Antibody Fv design against a Chloroflexota ferredoxin-type protein

The target was a 4Fe-4S ferredoxin-type domain-containing protein from Chloroflexota: MALPTILVDDEKCHDPLSCRKCLLVCPTRVLGLGTSVGPEKFKQIDPAFFVVRGVRFQFCTGCDKCVEVCPTHAIQISFDGGKVA

The starting Fv, numbered sequentially along its heavy (H:) and light (L:) chains, with target residues left unprefixed, was: VH: QVQLQQSGPRLVRPSQTLSLTCAISGDSVSKEFVIWSWIRQSPSRGLEWLGRTFYLAKWFNDYAVSVKSRITVNPDTSRNQFTLQLNSVTPEDTALYYCARDDDNPYFYDVWYFAYWGQGTLVTVSS VL: QSALTQPASVSGSPGQSITISCTGTSSDVEYLDFLNWYQQHPDKAPKVLLYEVSKRPSGVSSRFSGSKSGNTASLTISGLQAEDQADYHCSSLGSGGNVVFGGGTKLTVL

Predicted starting complex, target first:
């Protein structure tokens, strides 16, 4: 399997804490929450500071369930970057 | 409070289909962010997860590789239950079968453990 | 063979501490951070003791604790009591999204 690229459009996925669907649907728990700001700006919890990322991308099976379940169509998965050096 | 009540035959002949039902009370089978699973237990293999069904805007299924070609897990929203169908059974499928509910952690983590279990159904596969 | 290996049996006397190990033996258990422990008394369904290695659900005694080091998770039962005599199972995610259980450990309280 080629290396996966998991792209999340943060403007489309604007409230991941409330939604969480892609986090639950992934059978290998590839997706997780990160922050969009550095430590000095992260002094108060703001839902807008959270983003979805492929934190365990190496375990992605390409099943596309996260793409299917995403209500704002924020997620794309590609295996086209997997050329072996 | 959630309760899971199992029903189904206790004896199945080889090559036939094993069918079990898990009736749910206290919650809906279509409740989002909960997962409905079948697990079996035998002396030779211990606990084995078989598969699951769950609703997140639409229905999803995942099945264990060992049974994937033979298994179906279906919700039945009208009767508030979910079922196991395992085709082409052999004596190796003799086991104590459980249905279970896997709960979600609402923040930061996808934390899953089987919080609710049915009472178990011993199914014997024999001529 | 199970992708999670547990000892078949352990024993201890009341008041002692015992430890049950659960070791990943293949790439199928790369997700040990999602490891759970279940207690099962005879003729009953399993009951969760710990999740995510070391977290306790409400109502579970603090005598049950968990840890991991490398590819091995451990359940420790301190102040062993007669009612702790049961089977103990670990579980985690396998590769491909299967839920994987260990083979189980029978705890005998002497």
């Amino acid at each position: 399997m080629a290396l996966p690229t998991i792209l999340v459009d943060d403007e489309k996925c604007h409230d991941p804490l409330s939604c969480r669907k892609c986090l639950l649907v992934c059978p290998t728990r590839v997706l997780g929450l990160g922050t969009s700001v550095g430590p000095e700006k992260f002094k108060q919890i703001d839902p807008a500071f959270f983003v979805v990322r492929g934190v365990r991308f190496q375990f992605c099976t390409g099943c596309d369930k996260c793409v299917e379940v995403c209500p704002t169509h924020a997620i794309q998965i590609s295996f086209d970057g997997g050329k072996v050096a | 409070q959630v309760q899971l009540q199992q029903s189904g035959p206790r004896l199945v002949r080889p090559s036939q289909t094993l069918s079990l039902t898990c009736a749910i009370s206290g919650d809906s089978v279509s409740k989002e962010f909960v997962i409905w699973s079948w697990i079996r237990q035998s002396p030779s293999r211990g606990l084995e997860w078989l598969g699951r069904t769950f609703y997140l805007a639409k229905w999803f299924n995942d099945y264990a590789v060992s049974v994937k070609s033979r298994i179906t897990v279906n919700p039945d929203t009208s009767r508030n239950q979910f079922t196991l169908q395992l085709n082409s059974v052999t004596p190796e499928d003799t086991a104590l079968y459980y249905c279970a509910r896997d709960d979600d952690n609402p923040y930061f983590y996808d934390v899953w453990y089987f919080a609710y279990w049915g009472q178990g159904t011993l199914v014997t596969v024999s001529s | 063979q199970s992708a999670l290996t547990q000892p078949a049996s352990v024993s201890g006397s009341p008041g002692q501490s015992i430890t049950i190990s659960c070791t990943g033996t293949s790439s199928d258990v790369e997700y040990l951070d999602f490891l759970n422990w279940y207690q099962q008394h005879p003729d009953k369904a399993p009951k969760v003791l710990l999740y995510e290695v070391s977290k306790r659900p409400s109502g579970v005694s603090s005598r049950f604790s968990g840890s991991k080091s490398g590819n091995t998770a451990s359940l420790t039962i301190s102040g062993l009591q007669a009612e702790d005599q049961a089977d103990y199972h670990c579980s985690s995610l396998g590769s491909g999204g299967n839920v994987v259980f260990g083979g189980g450990t029978k705890l005998t309280v002497l």

All structures and effects on binding described here were computational predictions, not measurements.

The first variant, H:F33Y in CDR-H1, outperformed the starting design in silico. H:Phe33 had rested against the target's Arg20, Lys21 and Leu24. Tyrosine kept that packing, extended it to Cys19, and formed hydrogen bonds to Lys21 and the Cys19 backbone, while neighboring H:Glu32 gained a salt bridge to Lys21. The hydroxyl probably helped by adding polar contacts without giving up the ring. This variant became the parent sequence.

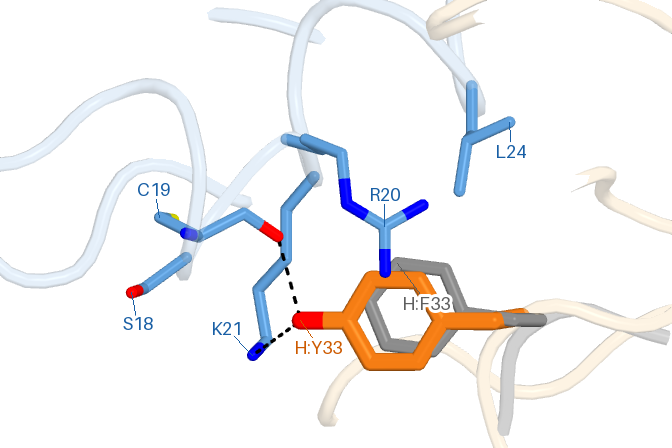
H:F33Y beside Cys19, Arg20, Lys21 and Leu24, with the old side chain gray, the new one orange and target residues blue. Each close-up shows one of several predicted models, with close polar atoms joined by dashes; the text follows the consensus of the predictions, so the two can differ.

With H:Y33R and H:L56T together, computed binding went down sharply. No reliable complex was modelled, so the new contacts were unknown. The replacements removed both the tyrosine and a CDR-H2 leucine that had covered Lys21, Leu24 and Val25. More polar side chains may have suited this partly hydrophobic helix poorly, but neither could be blamed alone.

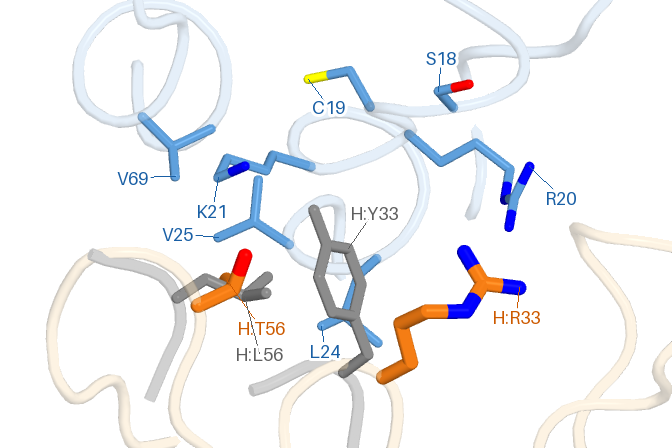
H:Y33R and H:L56T with target residues Cys19, Lys21, Leu24 and Val25.

The pair L:D33Y and L:G97D was predicted to be helpful, and both entered the parent sequence. Position L:33 in CDR-L1 made no consistent target contact before or after, and L:97 in CDR-L3 only grazed Pro27 and Thr28 in either form. Elsewhere, H:Arg52 gained a hydrogen bond to the Val25 backbone and H:Asp62 settled against Pro27, although the H:Glu32 salt bridge disappeared. The replaced residues' own contacts did not explain the gain.

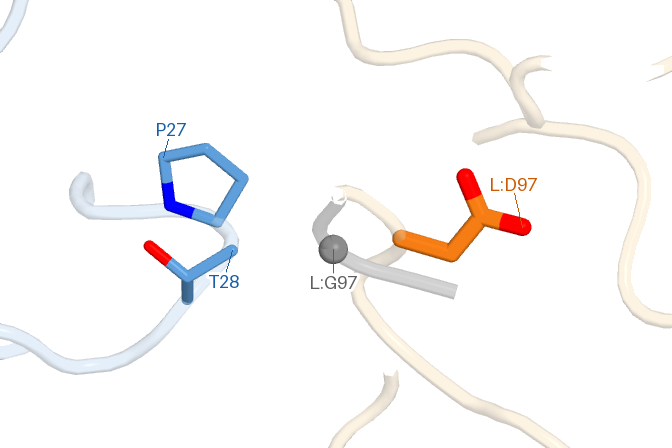
L:G97D with target residues Pro27 and Thr28.

A variant combining H:L56F, H:F60L and L:N98F underperformed in silico by a wide margin. In the parent sequence, the two CDR-H2 residues had shared Val25, with H:Phe60 also meeting Lys65 and Val69, and L:Asn98 had hydrogen-bonded to the Pro27 backbone. The variant could not be placed on the target with confidence. Both heavy-chain positions stayed hydrophobic, so altered shape, the lost polar group at L:98, or both may have been responsible.

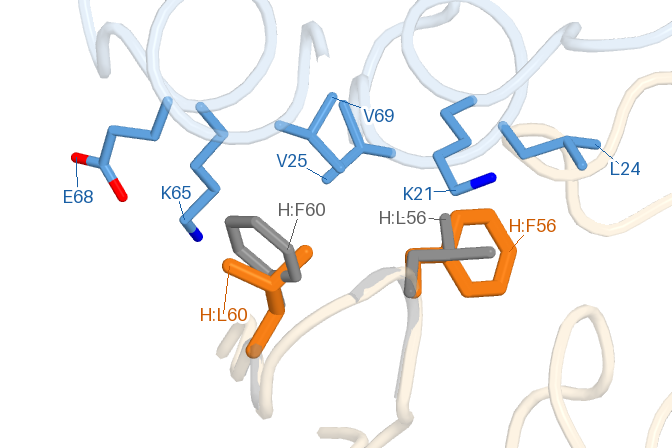
H:F60L and H:L56F laid onto the earlier design's pose, with Leu24, Val25, Lys65 and Val69.

Next came H:Y33F with L:F34L, which was predicted to be very harmful. Returning to phenylalanine at H:33 removed the hydrogen bonds to Cys19 and Lys21. In CDR-L1, L:Phe34 had lain against Arg29 and Arg56, whereas leucine hardly reached Arg29, and L:Leu93 also lost contact with Thr28 and Phe59. An aromatic face generally suits arginine's flat, charged group better than leucine does, so both replacements plausibly contributed.

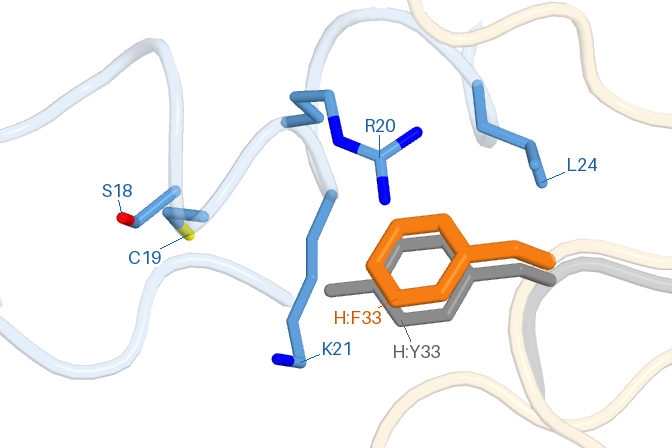
H:Y33F with target residues Cys19, Arg20, Lys21 and Leu24.

When H:F54I, H:Y107L and H:Y109I were made together, computed binding went up. In CDR-H3, H:Ile109 kept the tyrosine's contact with Leu33 and added Arg20, while H:107 had no lasting contact either way. In CDR-H2, H:Ile54 gave up packing on Val25 and only brushed Leu24, but H:Arg52 gained a hydrogen bond to the Leu24 backbone, H:Leu56 reached Val69, and the H:Glu32 salt bridge returned. Smaller side chains may have let their neighbors fit better, though no single replacement could be credited. All three joined the parent sequence.

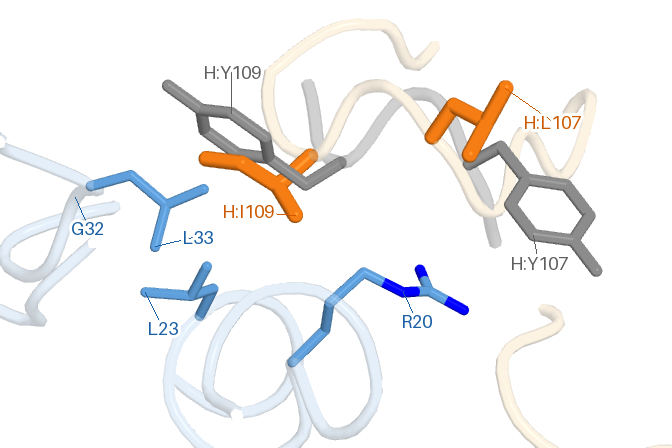
H:Y109I and H:Y107L with target residues Arg20, Leu23 and Leu33.

L:D97Y alone underperformed the parent sequence in silico. Where aspartate had merely skimmed Pro27 and Thr28, tyrosine packed against both and against Thr61. However, L:Asn98 lost its hydrogen bond to Pro27, and L:Leu93 came away from Phe59. The bulky ring seemed to gain its contacts at the expense of the rest of CDR-L3.

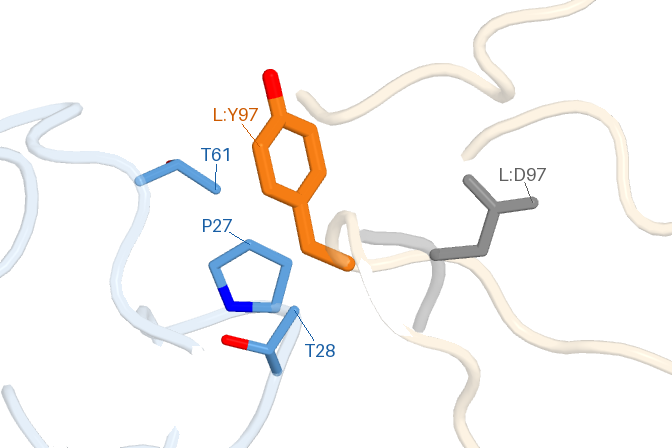
L:D97Y with target residues Pro27, Thr28 and Thr61.

The combination of H:Y33F, H:I109Y and H:W112G lowered computed binding. The H:33 hydrogen bonds vanished again, H:109 kept Leu33 but lost Arg20, and glycine supplied none of the packing that H:Trp112 in CDR-H3 had made with Leu24 and Arg29. L:Phe34 and L:Leu93 lost contacts as well. This variant could not show which loss mattered most.

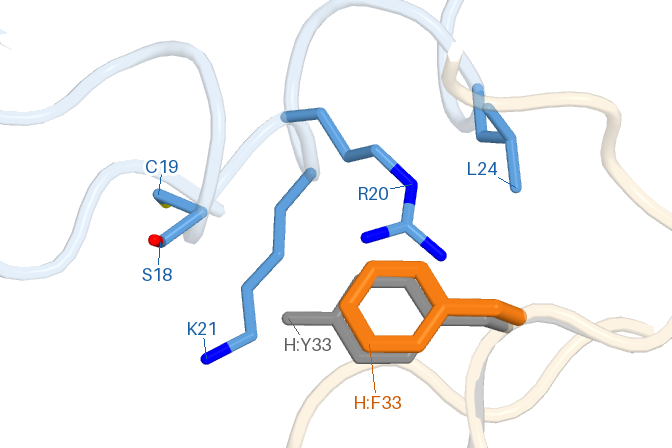
H:Y33F shown against Cys19, Arg20, Lys21 and Leu24 of the target.

H:P106Y with L:N98M was predicted to be harmless but brought no gain, so the parent sequence stayed. Tyrosine leaned on Arg20, which the CDR-H3 proline had scarcely touched, and methionine exchanged the asparagine's hydrogen bond to Pro27 for packing on the same residue. Either these contacts mattered little or their effects cancelled.

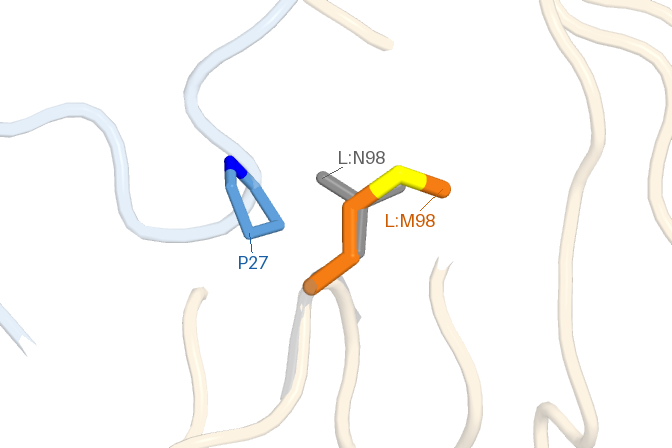
L:N98M with target residue Pro27.

The single replacement L:N98T left computed binding about level and was not adopted. Threonine made the same hydrogen bond to the Pro27 backbone as asparagine had, which suggested that one small polar side chain could stand in for another here.

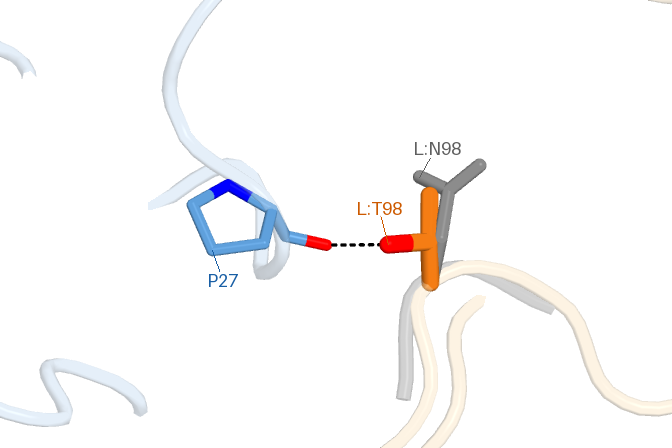
L:N98T beside Pro27 of the target.

A variant carrying H:Y33A, H:D110Y and L:N98S was predicted to be harmful. Alanine reduced the H:Tyr33 contacts to a faint touch on Leu24. H:Asp110 in CDR-H3 had held Arg29 through a salt bridge and a backbone hydrogen bond, whereas tyrosine lay against Leu23 and Leu24 instead. Since serine preserved the bond to Pro27, the heavy-chain replacements were the likelier causes.

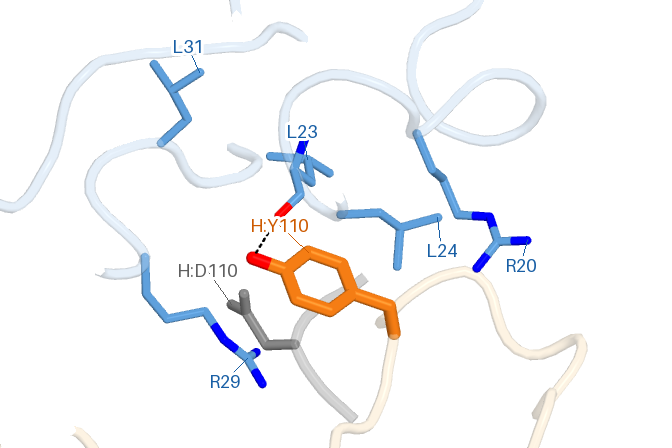
H:D110Y with Leu23, Leu24 and Arg29, the old binder laid onto the new pose.

H:P106S and H:W112G together performed about the same as the parent sequence in silico and were not kept. Neither new residue held a target contact, so the tryptophan's packing on Leu24 and Arg29 appeared dispensable despite its size. By inference, the earlier decline involving H:W112G owed more to the accompanying H:Y33F, H:I109Y or both.

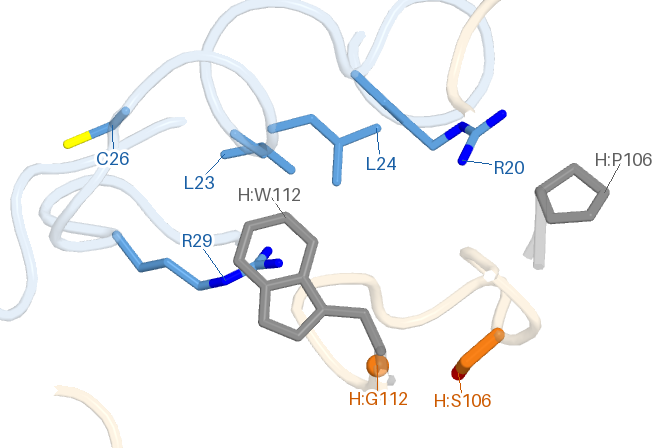
H:W112G and H:P106S with target residues Arg20, Leu24 and Arg29.

After L:L93D and L:D97H, computed binding went down. L:Leu93 had spanned Thr28, Arg29 and Phe59, and aspartate traded that packing for a salt bridge to Arg29. Histidine at L:97 remained as marginal to the interface as aspartate had been. The new charge pair probably failed to repay the lost nonpolar contact and the cost of taking a carboxylate out of water, although L:L93D was not tested alone.

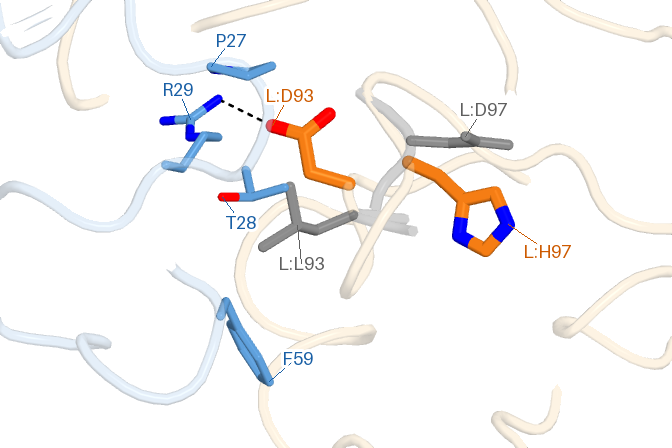
L:L93D and L:D97H with target residues Pro27, Thr28, Arg29 and Phe59.

Pairing H:P106Q with H:W112D was predicted to be neutral, and the parent sequence was retained. Glutamine lost the proline's slight contact with Arg20, while aspartate replaced the tryptophan's packing with a salt bridge to Arg29. With tryptophan, glycine and aspartate giving similar results, H:112 looked permissive, and an extra acid near Arg29 offered no evident benefit.

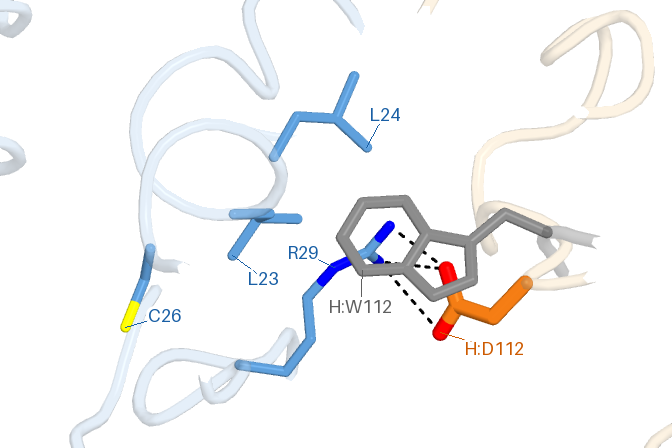
H:W112D with target residues Leu23, Leu24, Cys26 and Arg29.

The CDR-L1 replacements L:E30V and L:F34T underperformed in silico. L:Glu30 had rested on Phe59, but valine only grazed Arg56, and threonine kept neither of L:Phe34's arginine contacts. L:Leu93 again parted from Thr28 and Phe59, and H:Ile109 from Leu33. Both variants lacking the L:34 ring thus fared worse, hinting that it supported this patch, though each carried a second replacement.

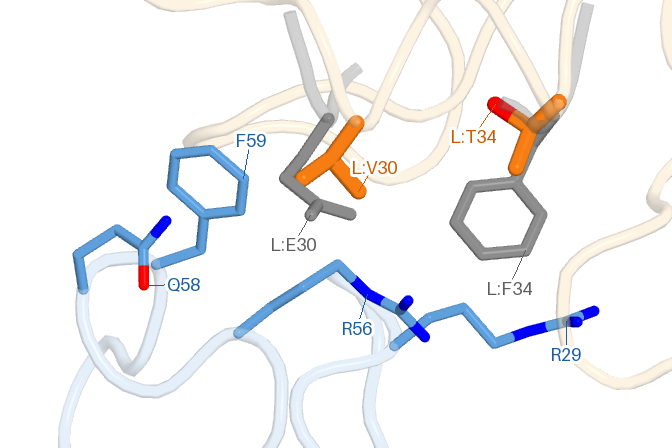
L:E30V and L:F34T with target residues Arg29, Arg56, Gln58 and Phe59.

The best design carried H:F33Y, H:F54I, H:Y107L, H:Y109I, L:D33Y and L:G97D. It far outperformed the start in silico, and its interface was modelled with confidence.

Its sequence was: VH: QVQLQQSGPRLVRPSQTLSLTCAISGDSVSKEYVIWSWIRQSPSRGLEWLGRTIYLAKWFNDYAVSVKSRITVNPDTSRNQFTLQLNSVTPEDTALYYCARDDDNPLFIDVWYFAYWGQGTLVTVSS VL: QSALTQPASVSGSPGQSITISCTGTSSDVEYLYFLNWYQQHPDKAPKVLLYEVSKRPSGVSSRFSGSKSGNTASLTISGLQAEDQADYHCSSLGSGDNVVFGGGTKLTVL

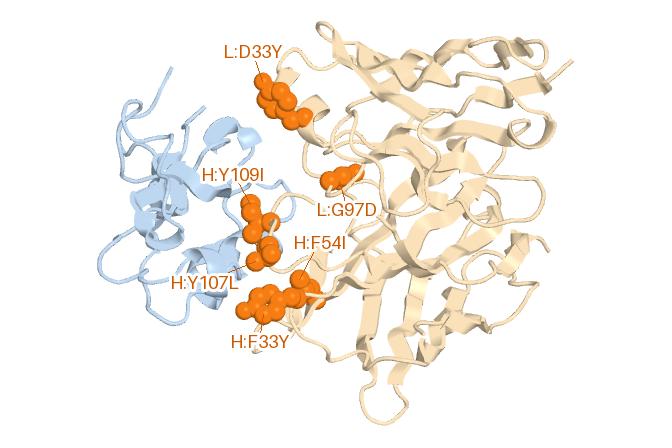
The final complex, with the target pale blue, the binder pale orange and side chains that differ from the start as orange spheres.

Overall, the predictions favored tyrosine at H:33, the only gain isolated to one replacement, with a ring to cover the target from Cys19 to Leu24 and a hydroxyl for hydrogen bonding. Evidence from combined replacements supported keeping hydrophobic H:Leu56 and H:Phe60 over Val25 and Val69, aliphatic H:Ile109 at Arg20 and Leu33, and acidic H:Asp110 at Arg29. On the light chain it pointed to aromatic L:Phe34 against Arg29 and Arg56, and nonpolar L:Leu93 against Thr28 and Phe59. The salt bridges from H:Glu32 to Lys21, H:Lys58 to Glu68 and H:Asp62 to Lys65 were present in the final model, but those positions were never varied.

The predictions tolerated several side chains at H:106 and H:112, and threonine or methionine at L:98. They disfavored tyrosine at L:97 and variants that removed H:Tyr33, reshaped the H:Leu56 and H:Phe60 patch, shrank L:Phe34 or traded the packing of L:Leu93 for a charge.